Designing a minibinder against a VOC family protein

A glutamate projects from a helix of the target, a VOC family protein from Actinomycetota, beside a patch of small and nonpolar side chains. The starting design, a 71-residue minibinder, lays its beta strands across this helix and reaches a second one nearby. Every structure and every verdict on binding here comes from computation, with no experimental measurement behind it.

Target sequence: MSHTHSTGQRTKSTAALSMVNIDSADPARLARFYAAAFGWEVTYSDENYGMVEGDGIKIGFGKIEGFRPAQWPDEAGTKRFHLDLQVDDLDEAAESLCAIGASQPEFQPGAGRWRVLLDPDGQPFCLSPRPEATS

Starting binder sequence: ETLRERFRRLAEEALEEFAEELEDDDLRLEFVYYEFSNGAEAGAARLYDRDGRLLARFYYTEDEPLRIRIR

Co-folded model of the target and the binder:
């Protein structure tokens, strides 16, 4: 396919997402957790900051003194943002992630369609089946 | 001592504590081991009673002590 002359108009983006930053009580540990979860590399790690990179995405973790995770259940909306992860099987992914430091809370509003876990800092994130996933 | 050997030993010690507290000698563990693409290893175990009811889950990595989650 050649694009030496554009034959169709596409909406151009004004900005490119560079990195997501996530507050953490223990950035090095959180970076190791997500690197394992995604199969990514830890590209920086010290006491105050961690970074993982893969699939053209960067996620940084910055230490917050007195860190407090969002509540779950989150009736007050304190979560604000969260990660959504695609997995092949909800139960296997949840167990393997818990084995490396996640936990599964009792409150599960997804009714089996998706799963909430807490990361090692207690922050909630979601697992969803891949659209074409089979176990 | 490998991660799997250490995990099994710690998990069996914890099982003995459960068996004593519950007065049940028919508890059993099922082990599952994970290898992540970045080289990390982890173990999980499921503790069942004689009726097959899940009582607890155990989790282990080389970087943290054994974790036990009731039910």

Each mutant is made from the incumbent, the best design so far, and compared with it. Edits always refer to the binder, and the starting design is the first incumbent.

1. What does F36W/N38P do? The binder's Phe36, on strand 1, rests against the target's Ala36, Ser96 and Ile100, and its loop residue Asn38 touches that same alanine. Computed binding goes down sharply, and the mutant has no reliable placement on the target. The larger ring may crowd the site, or proline may distort the loop; this pairing cannot separate the two.

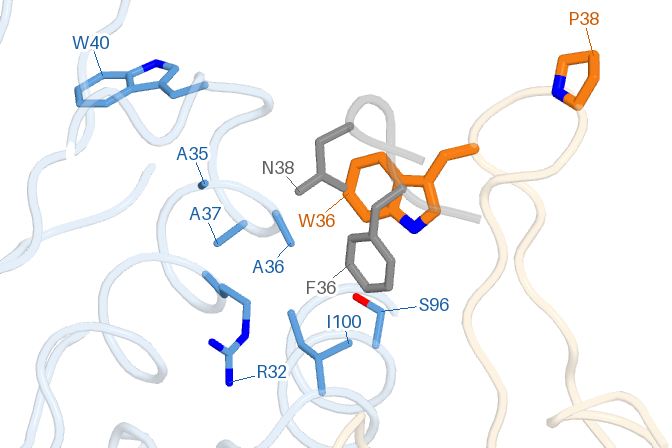
F36W/N38P is overlaid on the incumbent's pose near the target's Ala36, Ser96 and Ile100, with old side chains gray, new ones orange and target residues blue. Throughout, dashed lines are the polar contacts of just the one model drawn; only those that persist from model to model count as bonds in the text.

2. How does Y59F fare? The binder's Tyr59, on strand 3, lies against the target's Cys98 and Ala99. The modelled interaction gets much weaker, with no dependable pose. Only a hydroxyl is removed, so that group presumably matters, although these packing contacts do not explain why.

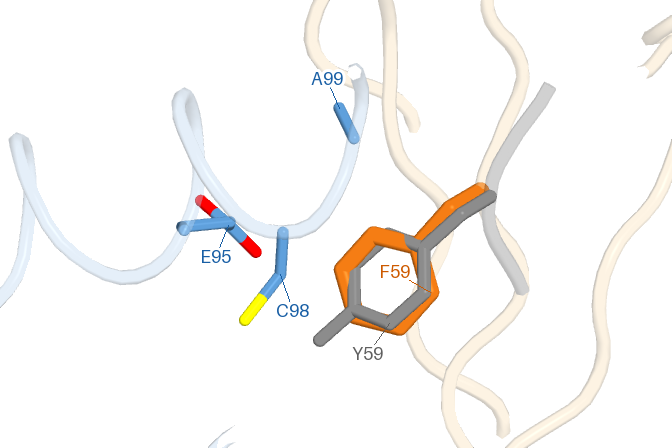
Y59F is overlaid on the incumbent's pose beside the target's Glu95, Cys98 and Ala99.

3. What happens with F36M alone? The binder's Phe36 bridges the two target helices, touching Ala36 on one and Ser96 and Ile100 on the other. Computed binding goes far down, and the docking becomes uncertain. Methionine is hydrophobic but flexible, which suggests that this spot needs the shape of the phenyl ring as well as its nonpolar character.

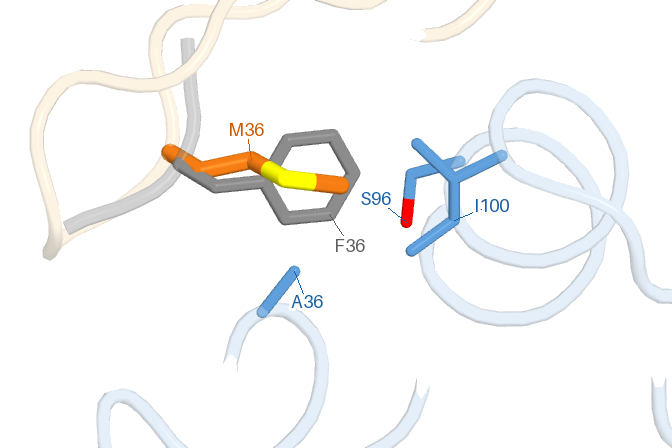
F36M is superimposed on the incumbent's pose with the target's Ala36, Ser96 and Ile100.

4. What comes of A42V/R67V? The binder's Ala42, on strand 2, touches the target's Ala99, while its Arg67, on strand 4, hydrogen-bonds to the backbone of the target's Cys98. The modelled interaction gets far weaker, and no convincing complex emerges. Valine adds bulk at the first position and cannot make the side-chain hydrogen bond at the second, so either edit could be responsible.

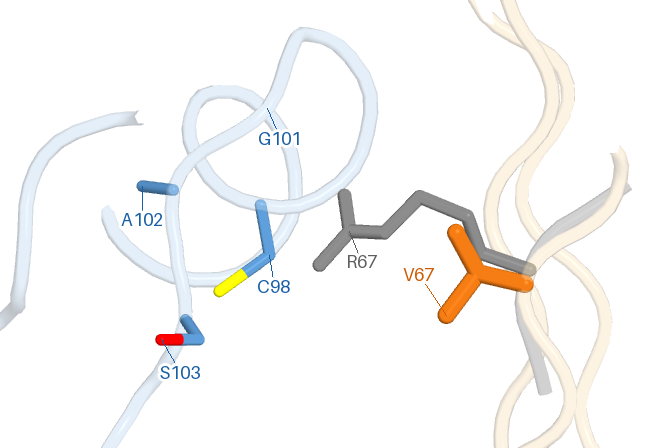
R67V is overlaid on the incumbent's pose near the target's Cys98, Gly101, Ala102 and Ser103.

5. Where does Y59I/R67M lead? Both original binder residues meet the target's Cys98: Tyr59 packs against it and Ala99, and Arg67 bonds to its backbone. Computed binding goes down steeply, leaving the binder's position in doubt. Both replacements are nonpolar, and the end of a helix, with its exposed carbonyls, probably prefers hydrogen-bond donors. Neither edit can be singled out.

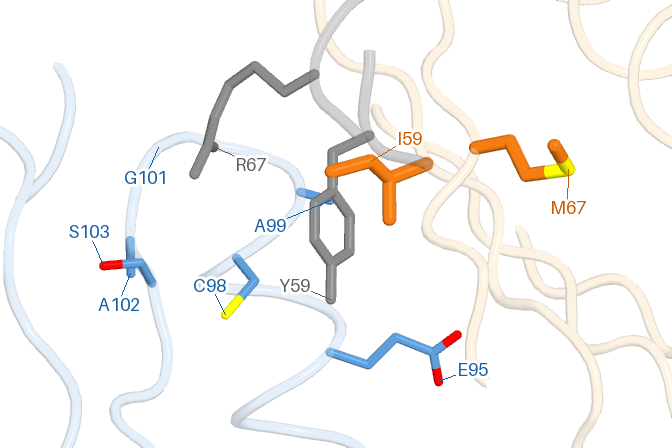
Y59I/R67M is shown with the target's Glu95, Cys98, Ala99 and Gly101.

6. How does the site respond to Y59W? The binder's Tyr59 covers the target's Cys98 and Ala99 with a single ring. With tryptophan, the modelled interaction gets much weaker and the pose cannot be trusted. Since phenylalanine also fares badly, being aromatic seems insufficient; tyrosine's particular shape and polar tip may both count.

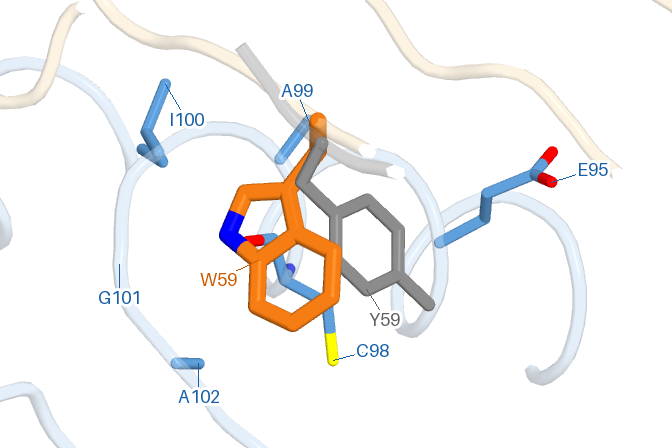
Y59W is laid onto the incumbent's pose among the target's Glu95, Cys98, Ala99 and Ile100.

7. What is the effect of A42Y? The binder's Ala42 meets the target's Ala99, one small side chain against another. Computed binding goes down by a wide margin, and no clear binding arrangement is found. The strand probably runs so close to the helix here that a ring would push the two apart.

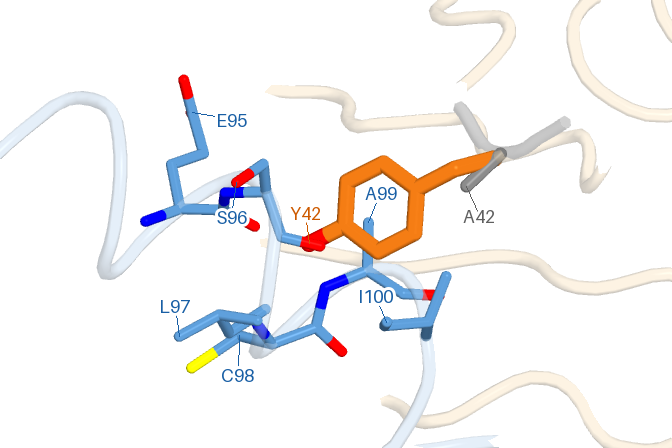
A42Y is overlaid on the incumbent's pose beside the target's helix from Glu95 to Ile100.

8. What does T61A change? The binder's Thr61 sits in a loop and leans on the target's Ile100. The modelled interaction gets weaker, though less drastically than in the earlier mutants. The binder's new Ala61 still touches that isoleucine, so no lost partner explains the result. A smaller side chain without a polar group may simply complement this edge less well.

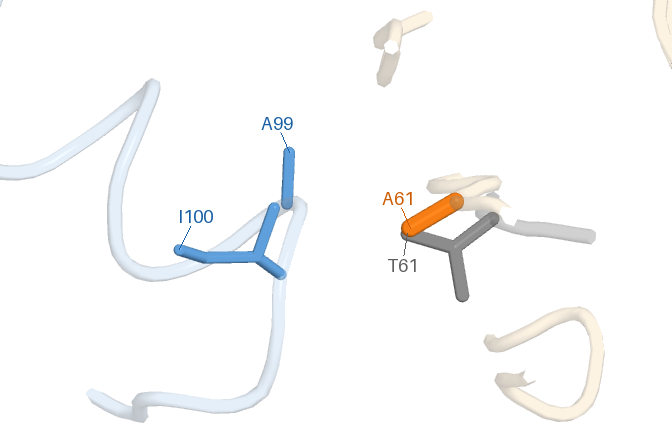
T61A is shown next to the target's Ala99 and Ile100.

9. How does A42L turn out? The binder's Ala42 offers just a methyl group to the target's Ala99. Computed binding goes down heavily, and the mutant settles into no credible pose. Leucine would suit a nonpolar patch if there were room, but together with the tyrosine and valine mutants, this result points to a tight size limit.

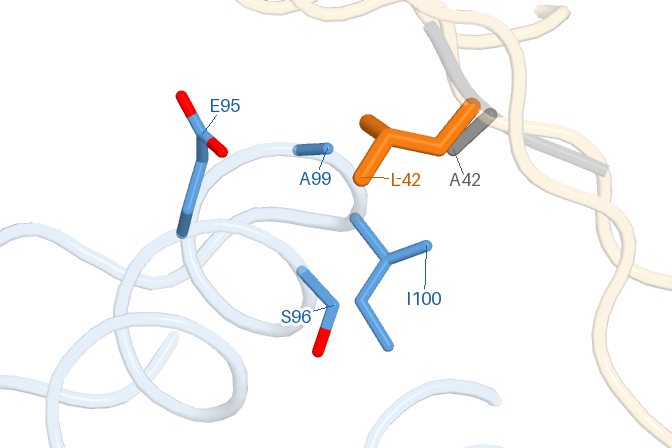
A42L is superimposed on the incumbent's pose near the target's Glu95, Ser96, Ala99 and Ile100.

10. What does N38P do on its own? The binder's Asn38, in the loop between strands 1 and 2, touches the target's Ala36. The modelled interaction gets far weaker, with no well-defined placement. Proline restricts the backbone and lacks an amide hydrogen, so it may disrupt the turn. This edit could account for the first mutant's result, leaving the effect of F36W unresolved.

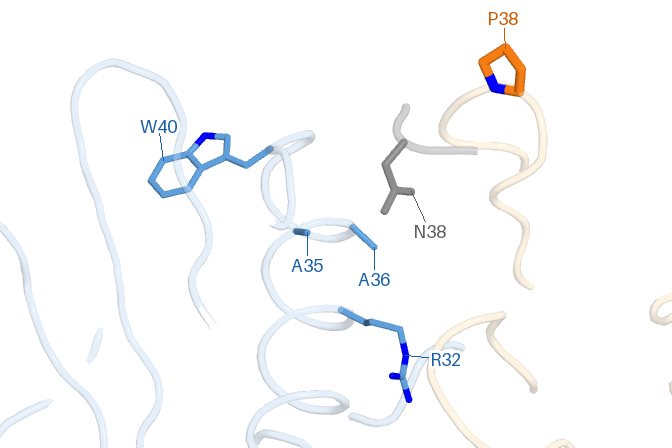
N38P is overlaid on the incumbent's pose near the target's Arg32, Ala35, Ala36 and Trp40.

11. And what of Y59Q? The edit puts a flexible amide where the ring of the binder's Tyr59 contacts the target's Cys98 and Ala99. Computed binding goes a long way down, and the complex is no longer reliably predicted. Polarity without the ring appears no more adequate than the ring without its hydroxyl.

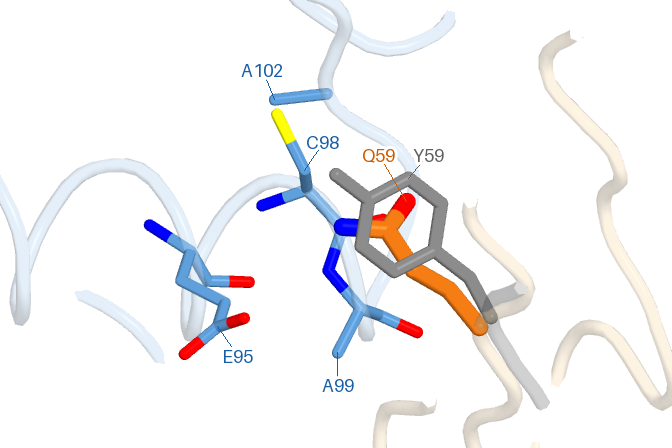
Y59Q is laid onto the incumbent's pose with the target's Glu95, Cys98, Ala99 and Ala102.

12. What follows from V32R? The binder's Val32, on strand 1, only grazes the target's Glu95. Computed binding goes up, and this mutant becomes the incumbent. The new arginine forms salt bridges with the target's Glu92 and Glu95 and also lies against the latter. Elsewhere, the binder's Tyr34 gains contact with the target's Ala99, while its Ala44 eases away from the target's Glu95. The likely benefit is a long, positive side chain reaching acidic groups that valine could not pair with.

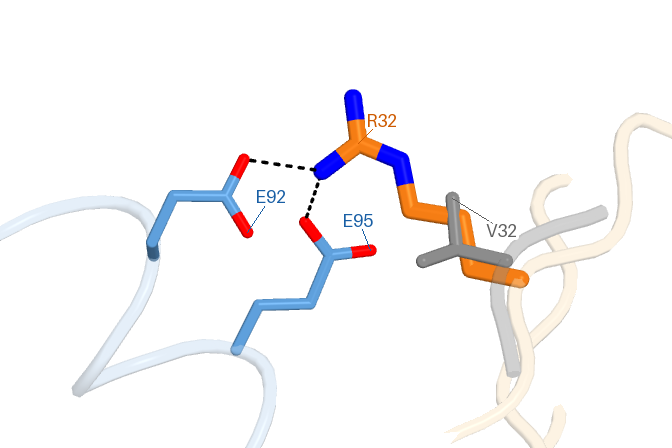
V32R is shown with the target's Glu92 and Glu95.

13. How does N38P/Y59F behave in this background? The binder's Asn38 now touches the target's Ala36 and Gly39, and its Tyr59 still rests on the target's Cys98 and Ala99. The modelled interaction gets much weaker, and the pose is uncertain. Each edit was damaging alone, and the added salt bridges apparently cannot make up for the pair.

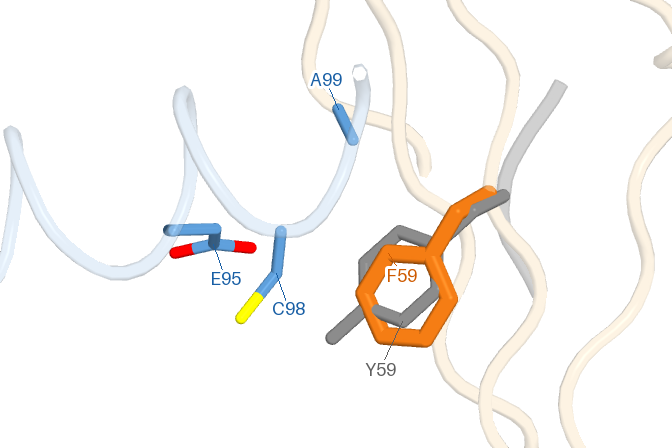
Y59F is overlaid on the incumbent's pose alongside the target's Glu95, Cys98 and Ala99.

14. What results from F36M/E64K? The binder's Phe36 contacts the target's Ala36, Ser96 and Ile100, while its loop residue Glu64 now just brushes the target's Arg29 and Arg32. Down goes computed binding, by a lot, with no trustworthy docking. Lysine near two arginines could be repelled, but F36M was already very costly alone, so the charge reversal cannot be judged.

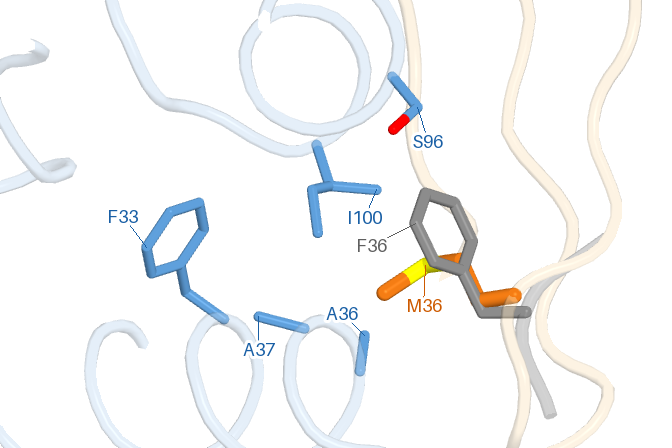
F36M is superimposed on the incumbent's pose among the target's Phe33, Ala36, Ser96 and Ile100.

15. What difference does A44I make? The binder's Ala44, on strand 2, makes only glancing contact with the target's Glu95 and Ala99. The modelled interaction gets far weaker, and the binder finds no secure position. Light contact need not mean spare room: this side chain shares a face of the strand with the binder's Ala42, and a branched replacement probably obstructs the helix.

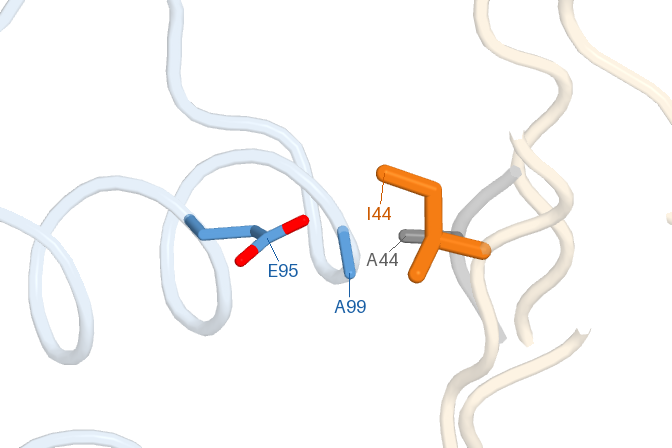
A44I is shown facing the target's Glu95 and Ala99.

16. How does R32M/R67S compare? The binder's Arg32 pairs with the target's Glu92 and Glu95, and its Arg67 hydrogen-bonds to the backbone of the target's Cys98 and Ala99. Computed binding goes down greatly, and no firm pose remains. Methionine has no charge for the glutamates, and serine is probably too short to reach the helix end, though the cost cannot be divided between them.

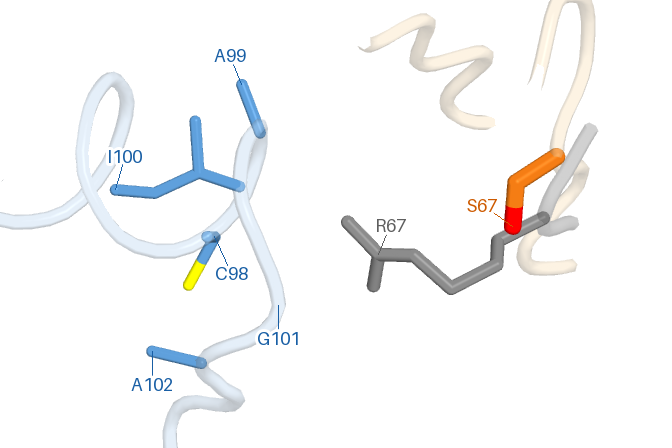
R67S is shown near the target's residues from Cys98 to Ala102.

17. What does E17R/T61N bring? The binder's Glu17, on helix 1, has no lasting contact with the target, and its Thr61 leans on the target's Ile100. The modelled interaction gets much stronger, and both edits pass into the new incumbent. The binder's Arg17 stays out of the interface, while its Asn61 keeps the isoleucine contact and hydrogen-bonds to the backbone of the target's Ala99, a bond that the binder's Arg67 gives up. The binder's Ala42 now reaches the target's Ile100, and the target's Glu95 gains packing from the binder's Ala44 and a hydrogen bond from its Tyr59. An amide satisfying the helix end is a plausible explanation, but neither edit is tested alone.

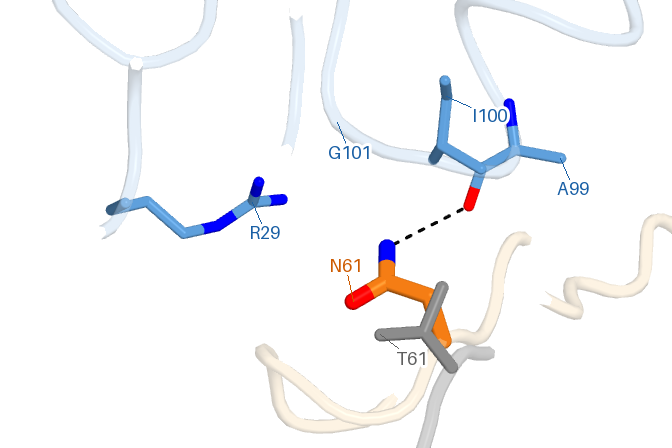
T61N is shown with the target's Arg29, Ala99, Ile100 and Gly101.

18. What happens with R32Q/R67F? The binder's Arg32 forms a salt bridge with the target's Glu92, and its Arg67 bonds to the backbone of the target's Cys98 and Ala102 while touching Gly101. Computed binding goes down sharply. The binder's Gln32 has no lasting partner, and its Phe67 merely rests on the target's Ala99. The binder's Arg69 picks up a backbone hydrogen bond to the target's Ala102, but its Ala42 and Ala44 lose contact with the target's Ile100 and Glu95, respectively. Losing the arginines' polar anchors probably loosens the fit, with each edit's share unknown.

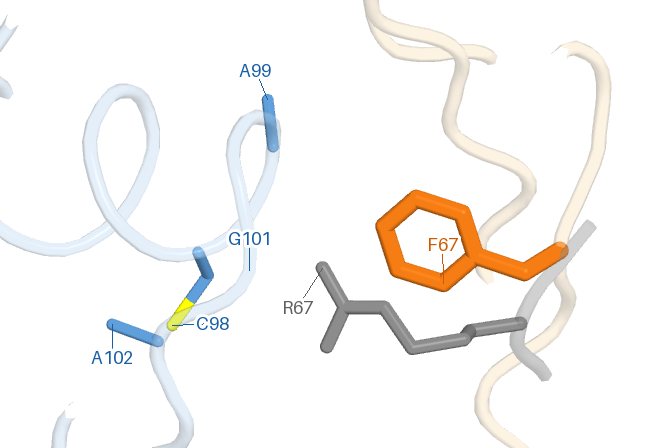
R67F is shown beside the target's Cys98, Ala99, Gly101 and Ala102.

The best design overall is mutant 17, which carries E17R/V32R/T61N. Its interface is confidently modelled, and its predicted binding is far stronger than that of the starting design.

Final binder sequence: ETLRERFRRLAEEALERFAEELEDDDLRLEFRYYEFSNGAEAGAARLYDRDGRLLARFYYNEDEPLRIRIR

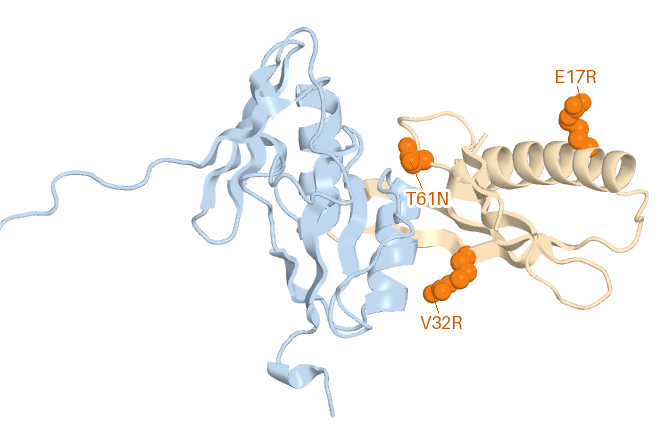
The whole final complex is shown with the target pale blue, the binder pale orange and the side chains that differ from the start as orange spheres.

What does this target want from a binder? The predictions favor a close-fitting center with polar anchors around it. In the center, the binder's Phe36 spans the target's Ala36, Ser96 and Ile100, and its Tyr34 lies along the target's Glu95, Ser96 and Ala99. Binder positions 42 and 44 do best as alanine. Position 59 prefers tyrosine to everything tried, with a ring for the target's Cys98 and Ala99 and a hydroxyl for its Glu95.

Around that center, the models favor complementary charges. The binder's Arg32 pairs with the target's Glu92 and its Arg57 with the target's Glu95, while its Asp63 and Glu64 face the target's Arg29, with the aspartate also reaching the target's Arg32. The backbone at the end of the target's helix, from Cys98 to Ala102, appears to want hydrogen-bond donors, supplied by the binder's Asn61 and Arg67, although the support for both comes from paired edits.

On the binder, the predictions argue against added bulk at 42 or 44, proline at 38, methionine at 36, alanine at 61, replacing Tyr59, and, less certainly, giving up the arginines at 32 and 67.